Researcher: The starting design is a 68-residue minibinder against a bacterial YgjP-like metallopeptidase domain-containing protein.

Target: MRTRKPPPRFVIRVRQKRRSALVGTHAAYKKHKETARELVHRKLTEHNAHYALAFGKVAIRNQRTRWGSCSKKGNLNFHYRIALLPEHLADYVIVHELCHLAEFNHSKKFWSLVAQTIPDHRARRKVLKGYTTRKT

Starting design: QLEDMSPEERFQEALKGMSPEERRRAIAARAYYYFLMGEEPPPLTEEEEEVYNEMDENPDYPYDYRNQ

Folding the sequences together gives this model.
Amino acid sequence: MRTRKPPPRFVIRVRQKRRSALVGTHAAYKKHKETARELVHRKLTEHNAHYALAFGKVAIRNQRTRWGSCSKKGNLNFHYRIALLPEHLADYVIVHELCHLAEFNHSKKFWSLVAQTIPDHRARRKVLKGYTTRKT
Amino acid sequence: QLEDMSPEERFQEALKGMSPEERRRAIAARAYYYFLMGEEPPPLTEEEEEVYNEMDENPDYPYDYRNQ
């Protein structure tokens, strides 16, 4: 009853302590999906007046690890919780994905493009990180 | 130029030497890295999108698992 080998589980505990705040129920996703779709299309139209970039399909998802993403084919995905964010954070997410239609990595050129409409993007990203992880 | 690859370019180069299983795990680990950094990912290839979609459907999706 005395000897115990140390378990190699510290990596698993660290990952569990950094739970995604993006995990929602299917019911919450269904409840907010159409509001999020309307917000995303409105904000895409507003911001794309500046950028004039072509994009493909836009989808509202219940994704675990990101607020948004862009495919190399130009399709855009957004988490339904974007409709629950403060507006200026939603703007940052949308502009980030929109700018990936022109710049395919996180280069200085990419961030210069984002900064054309959101010069405080670093501050917004820092605040958004607080909405991405939490214990509850 | 080969030694001046961006982290993104180094990741894509590293994937070329991996088995399909290793590629999926590496992609998932990178997805988790962006999640921890609070940054949205760069544009995704079709293969990368498939892994992200699988992660969305499976909260226990294996990433950074080493069997060697």
């Amino acid at each position: 009853m005395r000897t115990r080998k140390p378990p190699p589980r510290f990596v698993i505990r660290v990952r569990q302590k950094r739970r995604s705040a993006l995990v929602g129920t299917h019911a919450a996703y269904k409840k907010h999906k159409e509001t999020a779709r309307e917000l995303v299309h409105r904000k895409l139209t507003e911001h794309n007046a500046h950028y004039a970039l072509a994009f493909g399909k836009v989808a509202i998802r219940n994704q675990r690890t990101r607020w948004g993403s862009c495919s190399k084919k130009g399709n855009l995905n957004f988490h339904y919780r974007i409709a629950l964010l403060p507006e200026h954070l939603a703007d940052y997410v949308i502009v980030h994905e929109l700018c990936h239609l022109a710049e395919f990595n996180h280069s200085k050129k990419f961030w210069s493009l984002v900064a054309q409409t959101i010069p405080d993007h670093r501050a917004r990203r820092k605040v958004l990180k607080g909405y991405t992880t939490r214990k509850t | 130029q080969l030694e001046d690859m961006s982290p993104e370019e180094r990741f894509q180069e590293a994937l070329k030497g991996m088995s399909p299983e290793e590629r999926r795990r590496a992609i998932a680990a990178r997805a988790y890295y962006y999640f921890l950094m609070g940054e949205e990912p760069p544009p995704l290839t079709e293969e990368e999108e498939e892994v992200y979609n699988e992660m969305d459907e499976n909260p226990d999706y294996p990433y950074d698992y080493r069997n060697q």

How does it sit?

Modeller: Every structure and binding outcome here is computed, not measured. The binder's loop from Glu39 to Thr45 lies along the target, with Leu44 hydrogen-bonded backbone to backbone with target Cys70 and Lys72. The second and third helices add contacts on either side. This design is the initial running best.

Researcher: Binder Pro42 rests against target His106, and binder Glu46 grazes target Lys73. Does P42G with E46D impair binding?

Modeller: Yes, predicted binding is impaired, and no reliable pose emerges. Glycine may make the loop too flexible in this setting.

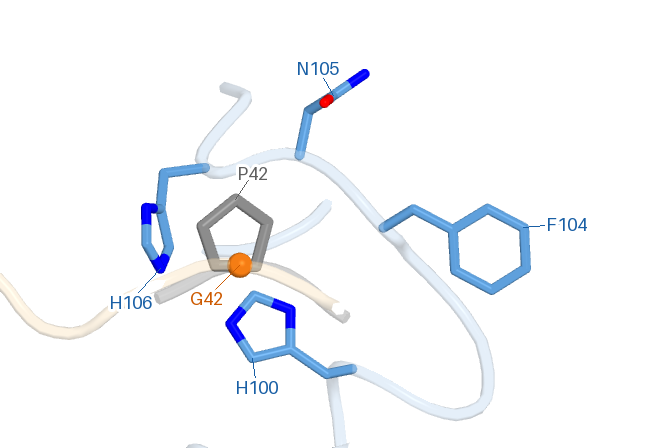
P42G near target His100, Phe104 and His106, with the old side chain gray, the new orange and target residues blue. Here and below, any dashes link polar atoms that lie close in one sampled model; the discussion ignores those that don't recur across predictions.

Researcher: Binder Glu39 salt-bridges target Arg125, while binder Pro43 meets target Lys72, His100 and Phe104. Does the E39T, P43W mutant enhance binding?

Modeller: No, it greatly reduces modelled binding, leaving the placement uncertain. Threonine lacks the charge, and tryptophan may be too bulky.

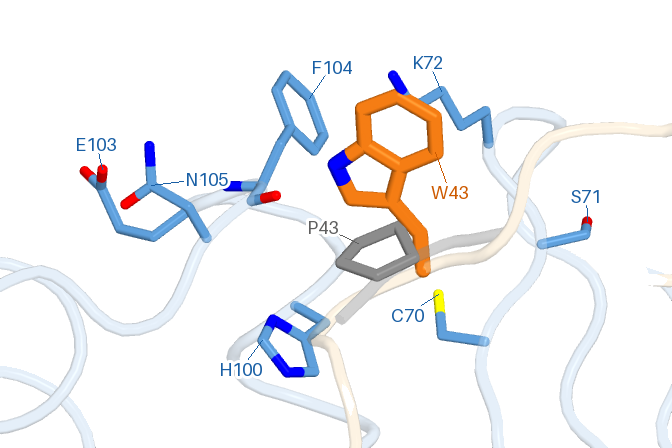
P43W, overlaid on the earlier pose, near target Lys72, His100 and Phe104.

Researcher: Binder Phe35 contacts target Ser20, Thr65, Thr132 and Thr133. Would F35L, with P42G beside target His106, lose grip?

Modeller: Yes, its predicted grip would loosen sharply. With no dependable pose, the contacts cannot explain why.

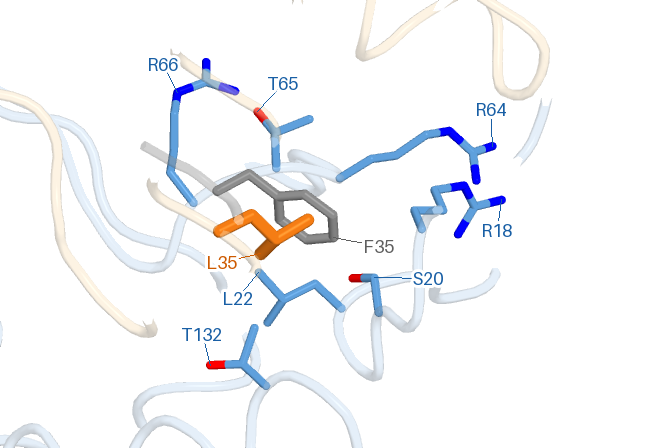
F35L near target Ser20, Thr65 and Thr132.

Researcher: Binder Glu40 hydrogen-bonds to the backbone of target Trp67 and Gly68, close to the target's like-charged Glu97. Binder Asp56 salt-bridges target Arg66. Does E40Y with D56K lose or gain affinity?

Modeller: It loses much of its predicted affinity, and its position is unresolved. Lysine probably repels that arginine, and tyrosine may crowd its site.

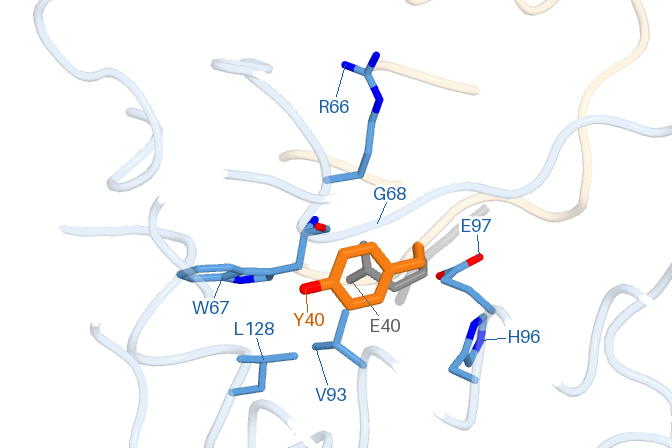
E40Y, overlaid on the earlier pose, near target Trp67, His96 and Glu97.

Researcher: Binder Tyr32 brushes target Arg15 and Arg18, and binder Pro41 leans on target Arg66. Does Y32Q with P41G impair binding?

Modeller: Yes, severely in the prediction, with no clear docking. Losing the proline may cost both packing and stiffness.

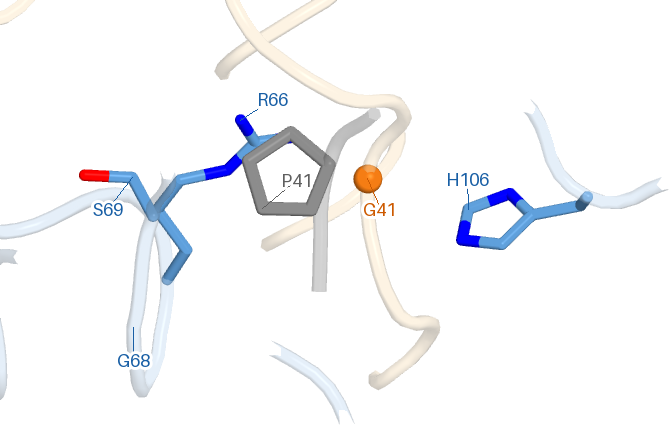
P41G near target Arg66, Gly68 and Ser69.

Researcher: Y32D replaces that same tyrosine, and E40I removes the acid near target Glu97. Does this mutant enhance binding?

Modeller: No, it reduces computed binding and gives no trustworthy pose. Any relief of repulsion may be outweighed by lost hydrogen bonds or by Y32D.

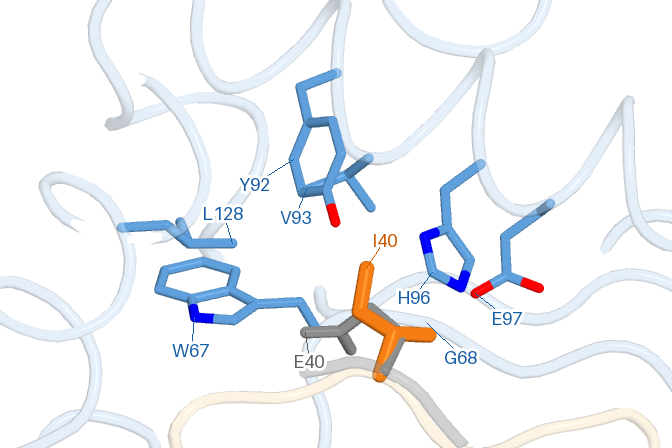
E40I near target Trp67, Tyr92 and Glu97.

Researcher: F35H, L36F, E46N and D56E alter residues beside target Thr65, Arg18, Lys73 and Arg66, respectively. Would that mutant lose grip?

Modeller: Yes, its expected grip would loosen greatly. The pose is uncertain, and no single substitution can be blamed.

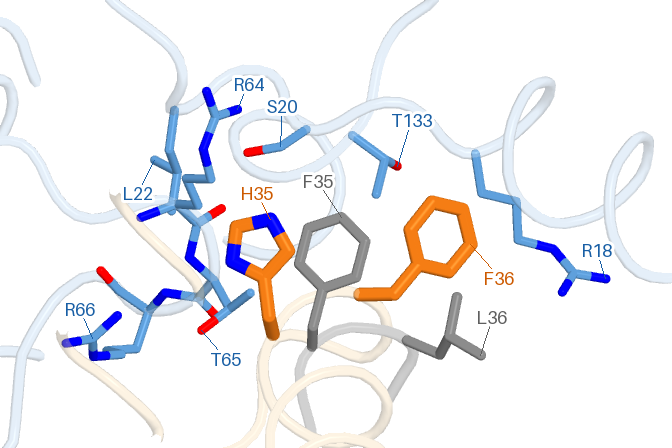
F35H and L36F, overlaid on the earlier pose, near target Arg18, Ser20 and Thr65.

Researcher: E39G and D56N replace the acids paired with target Arg125 and Arg66. Is affinity lost or gained?

Modeller: Predicted affinity falls steeply, with no settled placement. Losing both salt bridges is a likely cause.

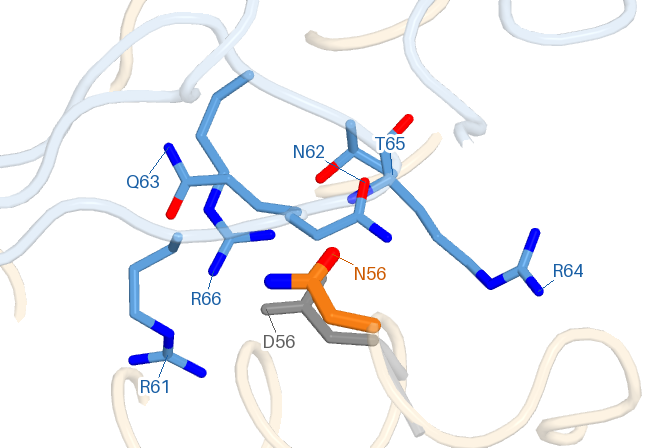
D56N, overlaid on the earlier pose, near target Gln63, Arg64 and Arg66.

Researcher: E39D shortens the partner of target Arg125, and L44N changes the residue bonded to target Cys70 and Lys72. Do they impair binding?

Modeller: Yes, modelled binding is badly impaired, and new contacts are unclear. Aspartate may fall short of the arginine, or asparagine may unsettle the backbone pairing.

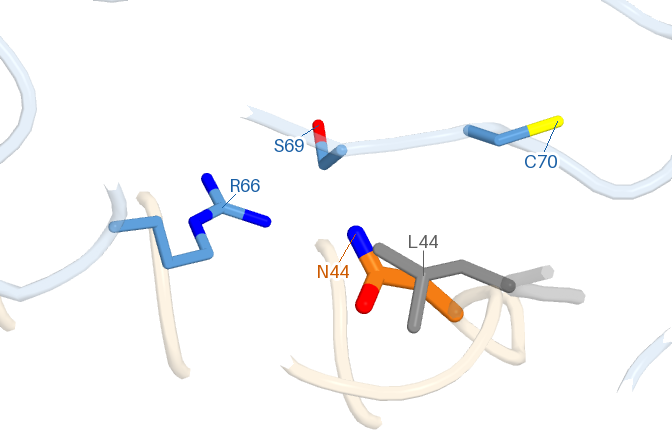
L44N near target Arg66, Ser69 and Cys70.

Researcher: Binder Met55 skims target Arg64 and Thr65. Does M55Q, with D56N beside target Arg66, enhance binding?

Modeller: No, it reduces predicted binding drastically, without a credible pose. Neutralizing binder Asp56 is again a suspect, though not isolated.

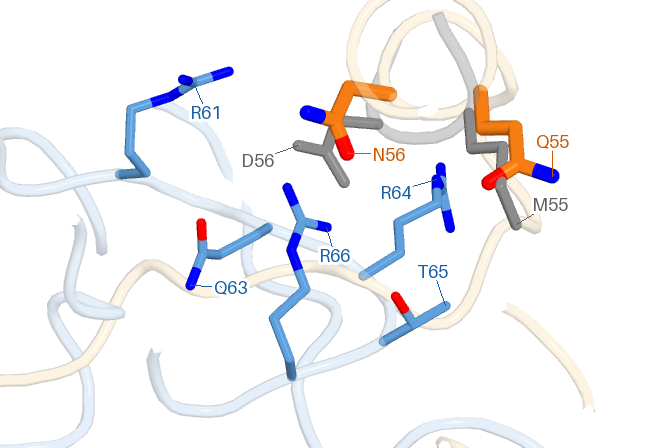
D56N and M55Q, overlaid on the earlier pose, near target Arg64, Thr65 and Arg66.

Researcher: P41Q and L44F change loop residues touching target Arg66 and Cys70, respectively. Would this mutant lose grip?

Modeller: Yes, its computed grip would be far looser. Its placement is doubtful, perhaps because the loop loses its shape.

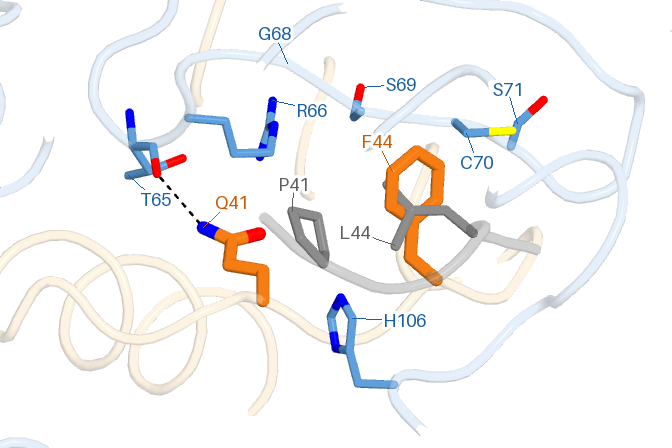
P41Q and L44F near target Arg66, Ser69 and Cys70.

Researcher: Take E40Y, beside target Trp67 and His96, with M55F, at the light contact with target Arg64. Does affinity rise or fall?

Modeller: It falls a long way in the prediction, and no firm pose appears. Either ring may be hard to accommodate.

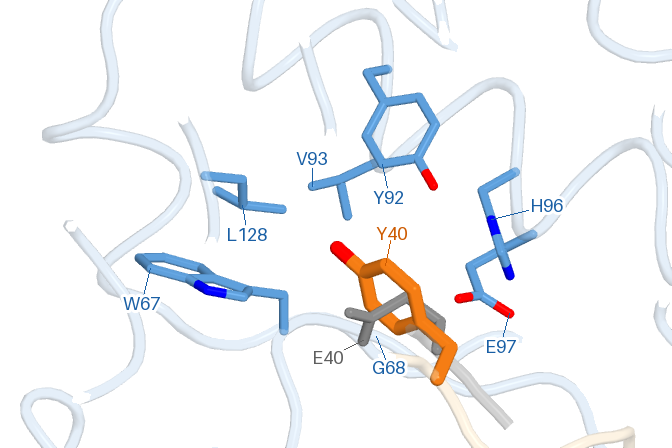
E40Y near target Trp67, Tyr92 and His96.

Researcher: Binder Phe35 lies against target Thr65, while binder Asp64 has no lasting contact. Does F35D with D64Y impair binding?

Modeller: Yes, expected binding is heavily impaired, with the docking undefined. A charge probably suits the phenylalanine's packing site poorly.

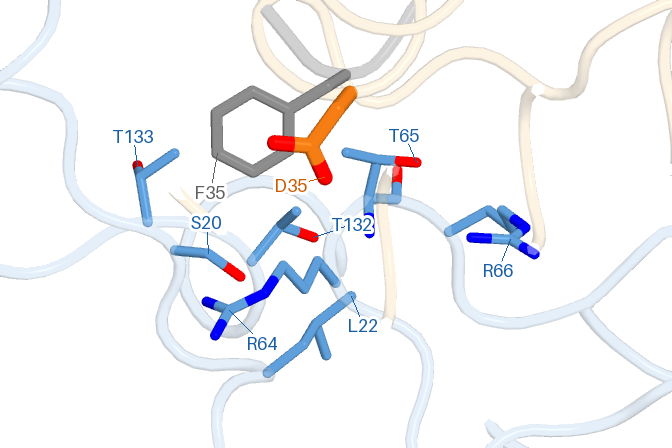
F35D, overlaid on the earlier pose, near target Ser20, Thr65 and Thr133.

Researcher: Y32V and Y52I replace tyrosines that graze target Arg18 and press on target Arg66, respectively. Do they enhance binding?

Modeller: No, they sharply reduce modelled binding and yield no convincing pose. Beta-branched side chains may weaken both helices. The starting design remains the running best.

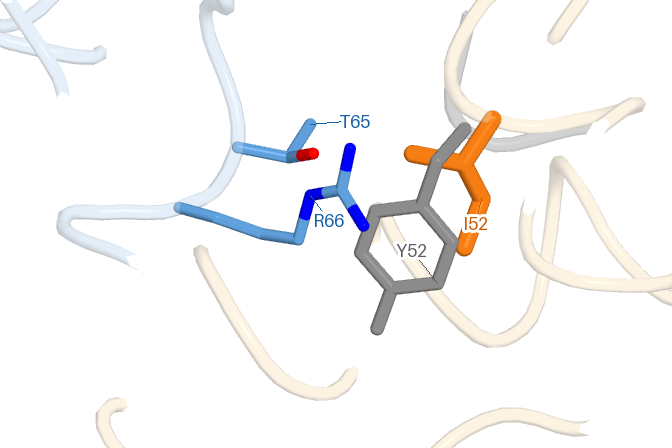
Y52I near target Thr65 and Arg66.

Researcher: F35L, M37A, E40L and P42G change residues by target Thr65, Lys129, Glu97 and His106, respectively. Would this mutant lose grip?

Modeller: No, its predicted grip would tighten greatly, and all four substitutions enter the running best. Binder Leu40 nestles against target Trp67, Gly68, Tyr92 and His96. Binder Leu35 keeps only target Thr65, while Ala37 and Gly42 just brush the target. The pose shifts: binder Ser6, Glu8 and Leu44 gain contacts with target Asn105, His106 and Ser69, respectively. Binder Tyr34 leaves target His106, and binder Leu36 and Glu39 lose their hydrogen bonds to target Lys129 and His106.

F35L with P42G fares badly alone, so the reversal depends on E40L, M37A or both. Leucine plausibly suits the aromatic pocket while avoiding repulsion from target Glu97. Isoleucine is also uncharged, so its shape or the accompanying Y32D may explain its different result.

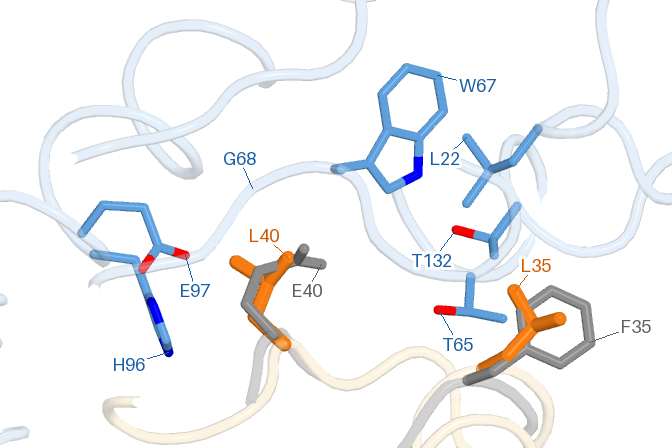
E40L and F35L near target Thr65, Trp67, His96 and Glu97.

Researcher: L35M and L40Y replace the new leucines on target Thr65 and in that pocket. Does this lose or gain affinity against the running best?

Modeller: It loses a great deal of predicted affinity and cannot be placed reliably. Every mutant with binder Tyr40 fares badly, suggesting that the ring fits poorly.

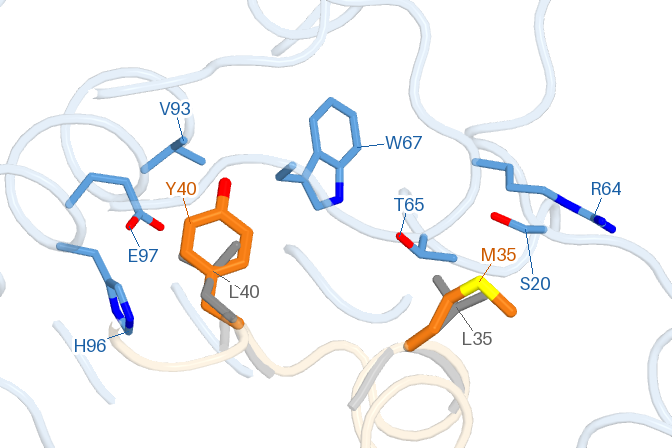
L40Y and L35M near target Thr65, Trp67 and His96.

Researcher: Binder Leu44 touches target Ser69, Cys70 and Lys72, and the binder's own Arg66 grazes target Val11. Does L44F with R66V impair binding?

Modeller: Yes, computed binding is strongly impaired, with no secure pose. As in the earlier L44F mutant, the ring may disturb the backbone pairing.

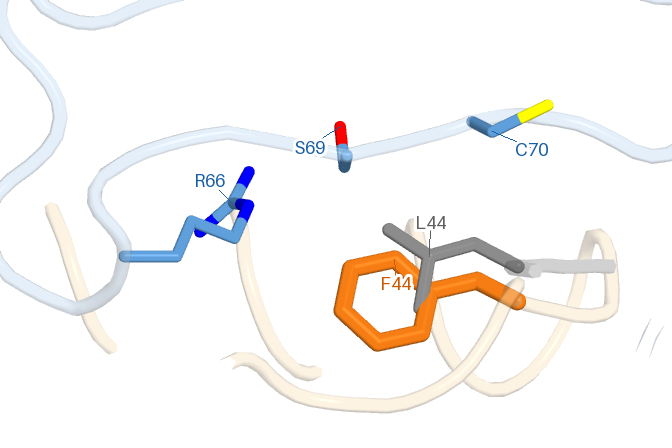
L44F near target Arg66, Ser69 and Cys70.

Researcher: Binder Tyr52 rests on target Arg66, while binder Tyr61 has no stable contact. Does Y52L with Y61F enhance binding?

Modeller: Yes, it enhances predicted binding, and both carry forward. Binder Leu52 still meets target Arg66, and binder Leu35 gains target Thr133, although binder Asp56 loses a salt bridge to target Arg61. Leucine may suit the helix better than tyrosine or isoleucine, but Y61F could also contribute.

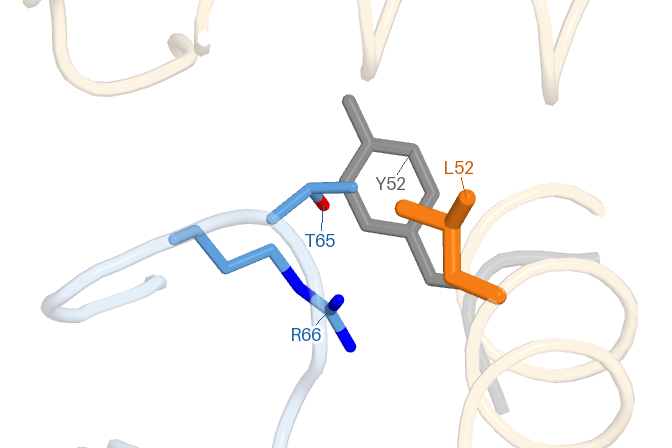
Y52L near target Thr65 and Arg66.

Researcher: Binder Arg10 and Arg30, in the first and second helices, make no persistent target contact. Would R10Q with R30N lose grip?

Modeller: No, its modelled grip would tighten, so both are kept. Neither new residue holds the target, so contacts do not explain the gain. Less positive charge may help near this arginine-rich surface.

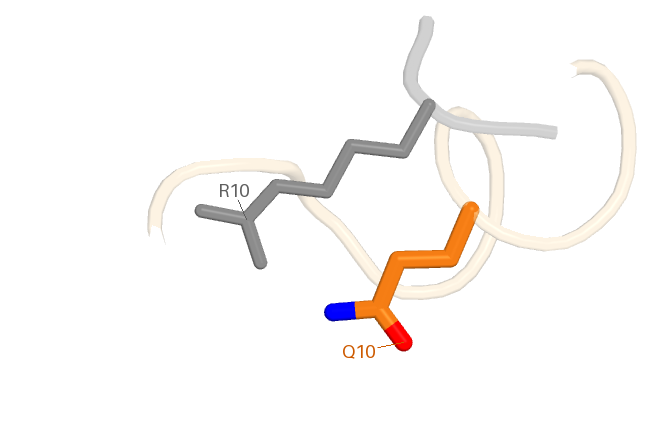
R10Q, with no target residue close enough to draw.

Researcher: Which design is best overall?

Modeller: The one carrying R10Q, R30N, F35L, M37A, E40L, P42G, Y52L and Y61F. It has a confidently modelled interface and is predicted to bind far better than the start.

Final design: QLEDMSPEEQFQEALKGMSPEERRRAIAANAYYYLLAGELPGPLTEEEEEVLNEMDENPDFPYDYRNQ

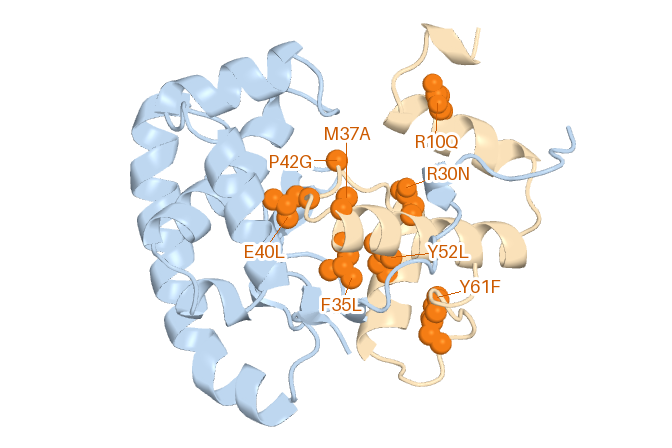
The final complex, with the target pale blue, the binder pale orange and side chains changed from the start as orange spheres.

Researcher: What does this target want from a binder?

Modeller: The predictions favor a binder loop with Leu40 among target Trp67, Tyr92 and His96, Pro41 on target Arg66, Pro43 against target His100 and Phe104, and Leu44 paired with the target backbone. Around it, they favor binder leucines at 35 and 52 for packing, and binder acids: Glu39 for target Arg125, Asp56 for target Arg66, and Glu8 for target His106. Fewer arginines away from the interface may also help.

They disfavor mutants with tyrosine at 40, tryptophan at 43, phenylalanine at 44 or aspartate at 35, and those altering the acids at 39 and 56, even in length. Because the substitutions come in groups, each preference is an inference, and a pair that hurts alone can still belong to a better combination.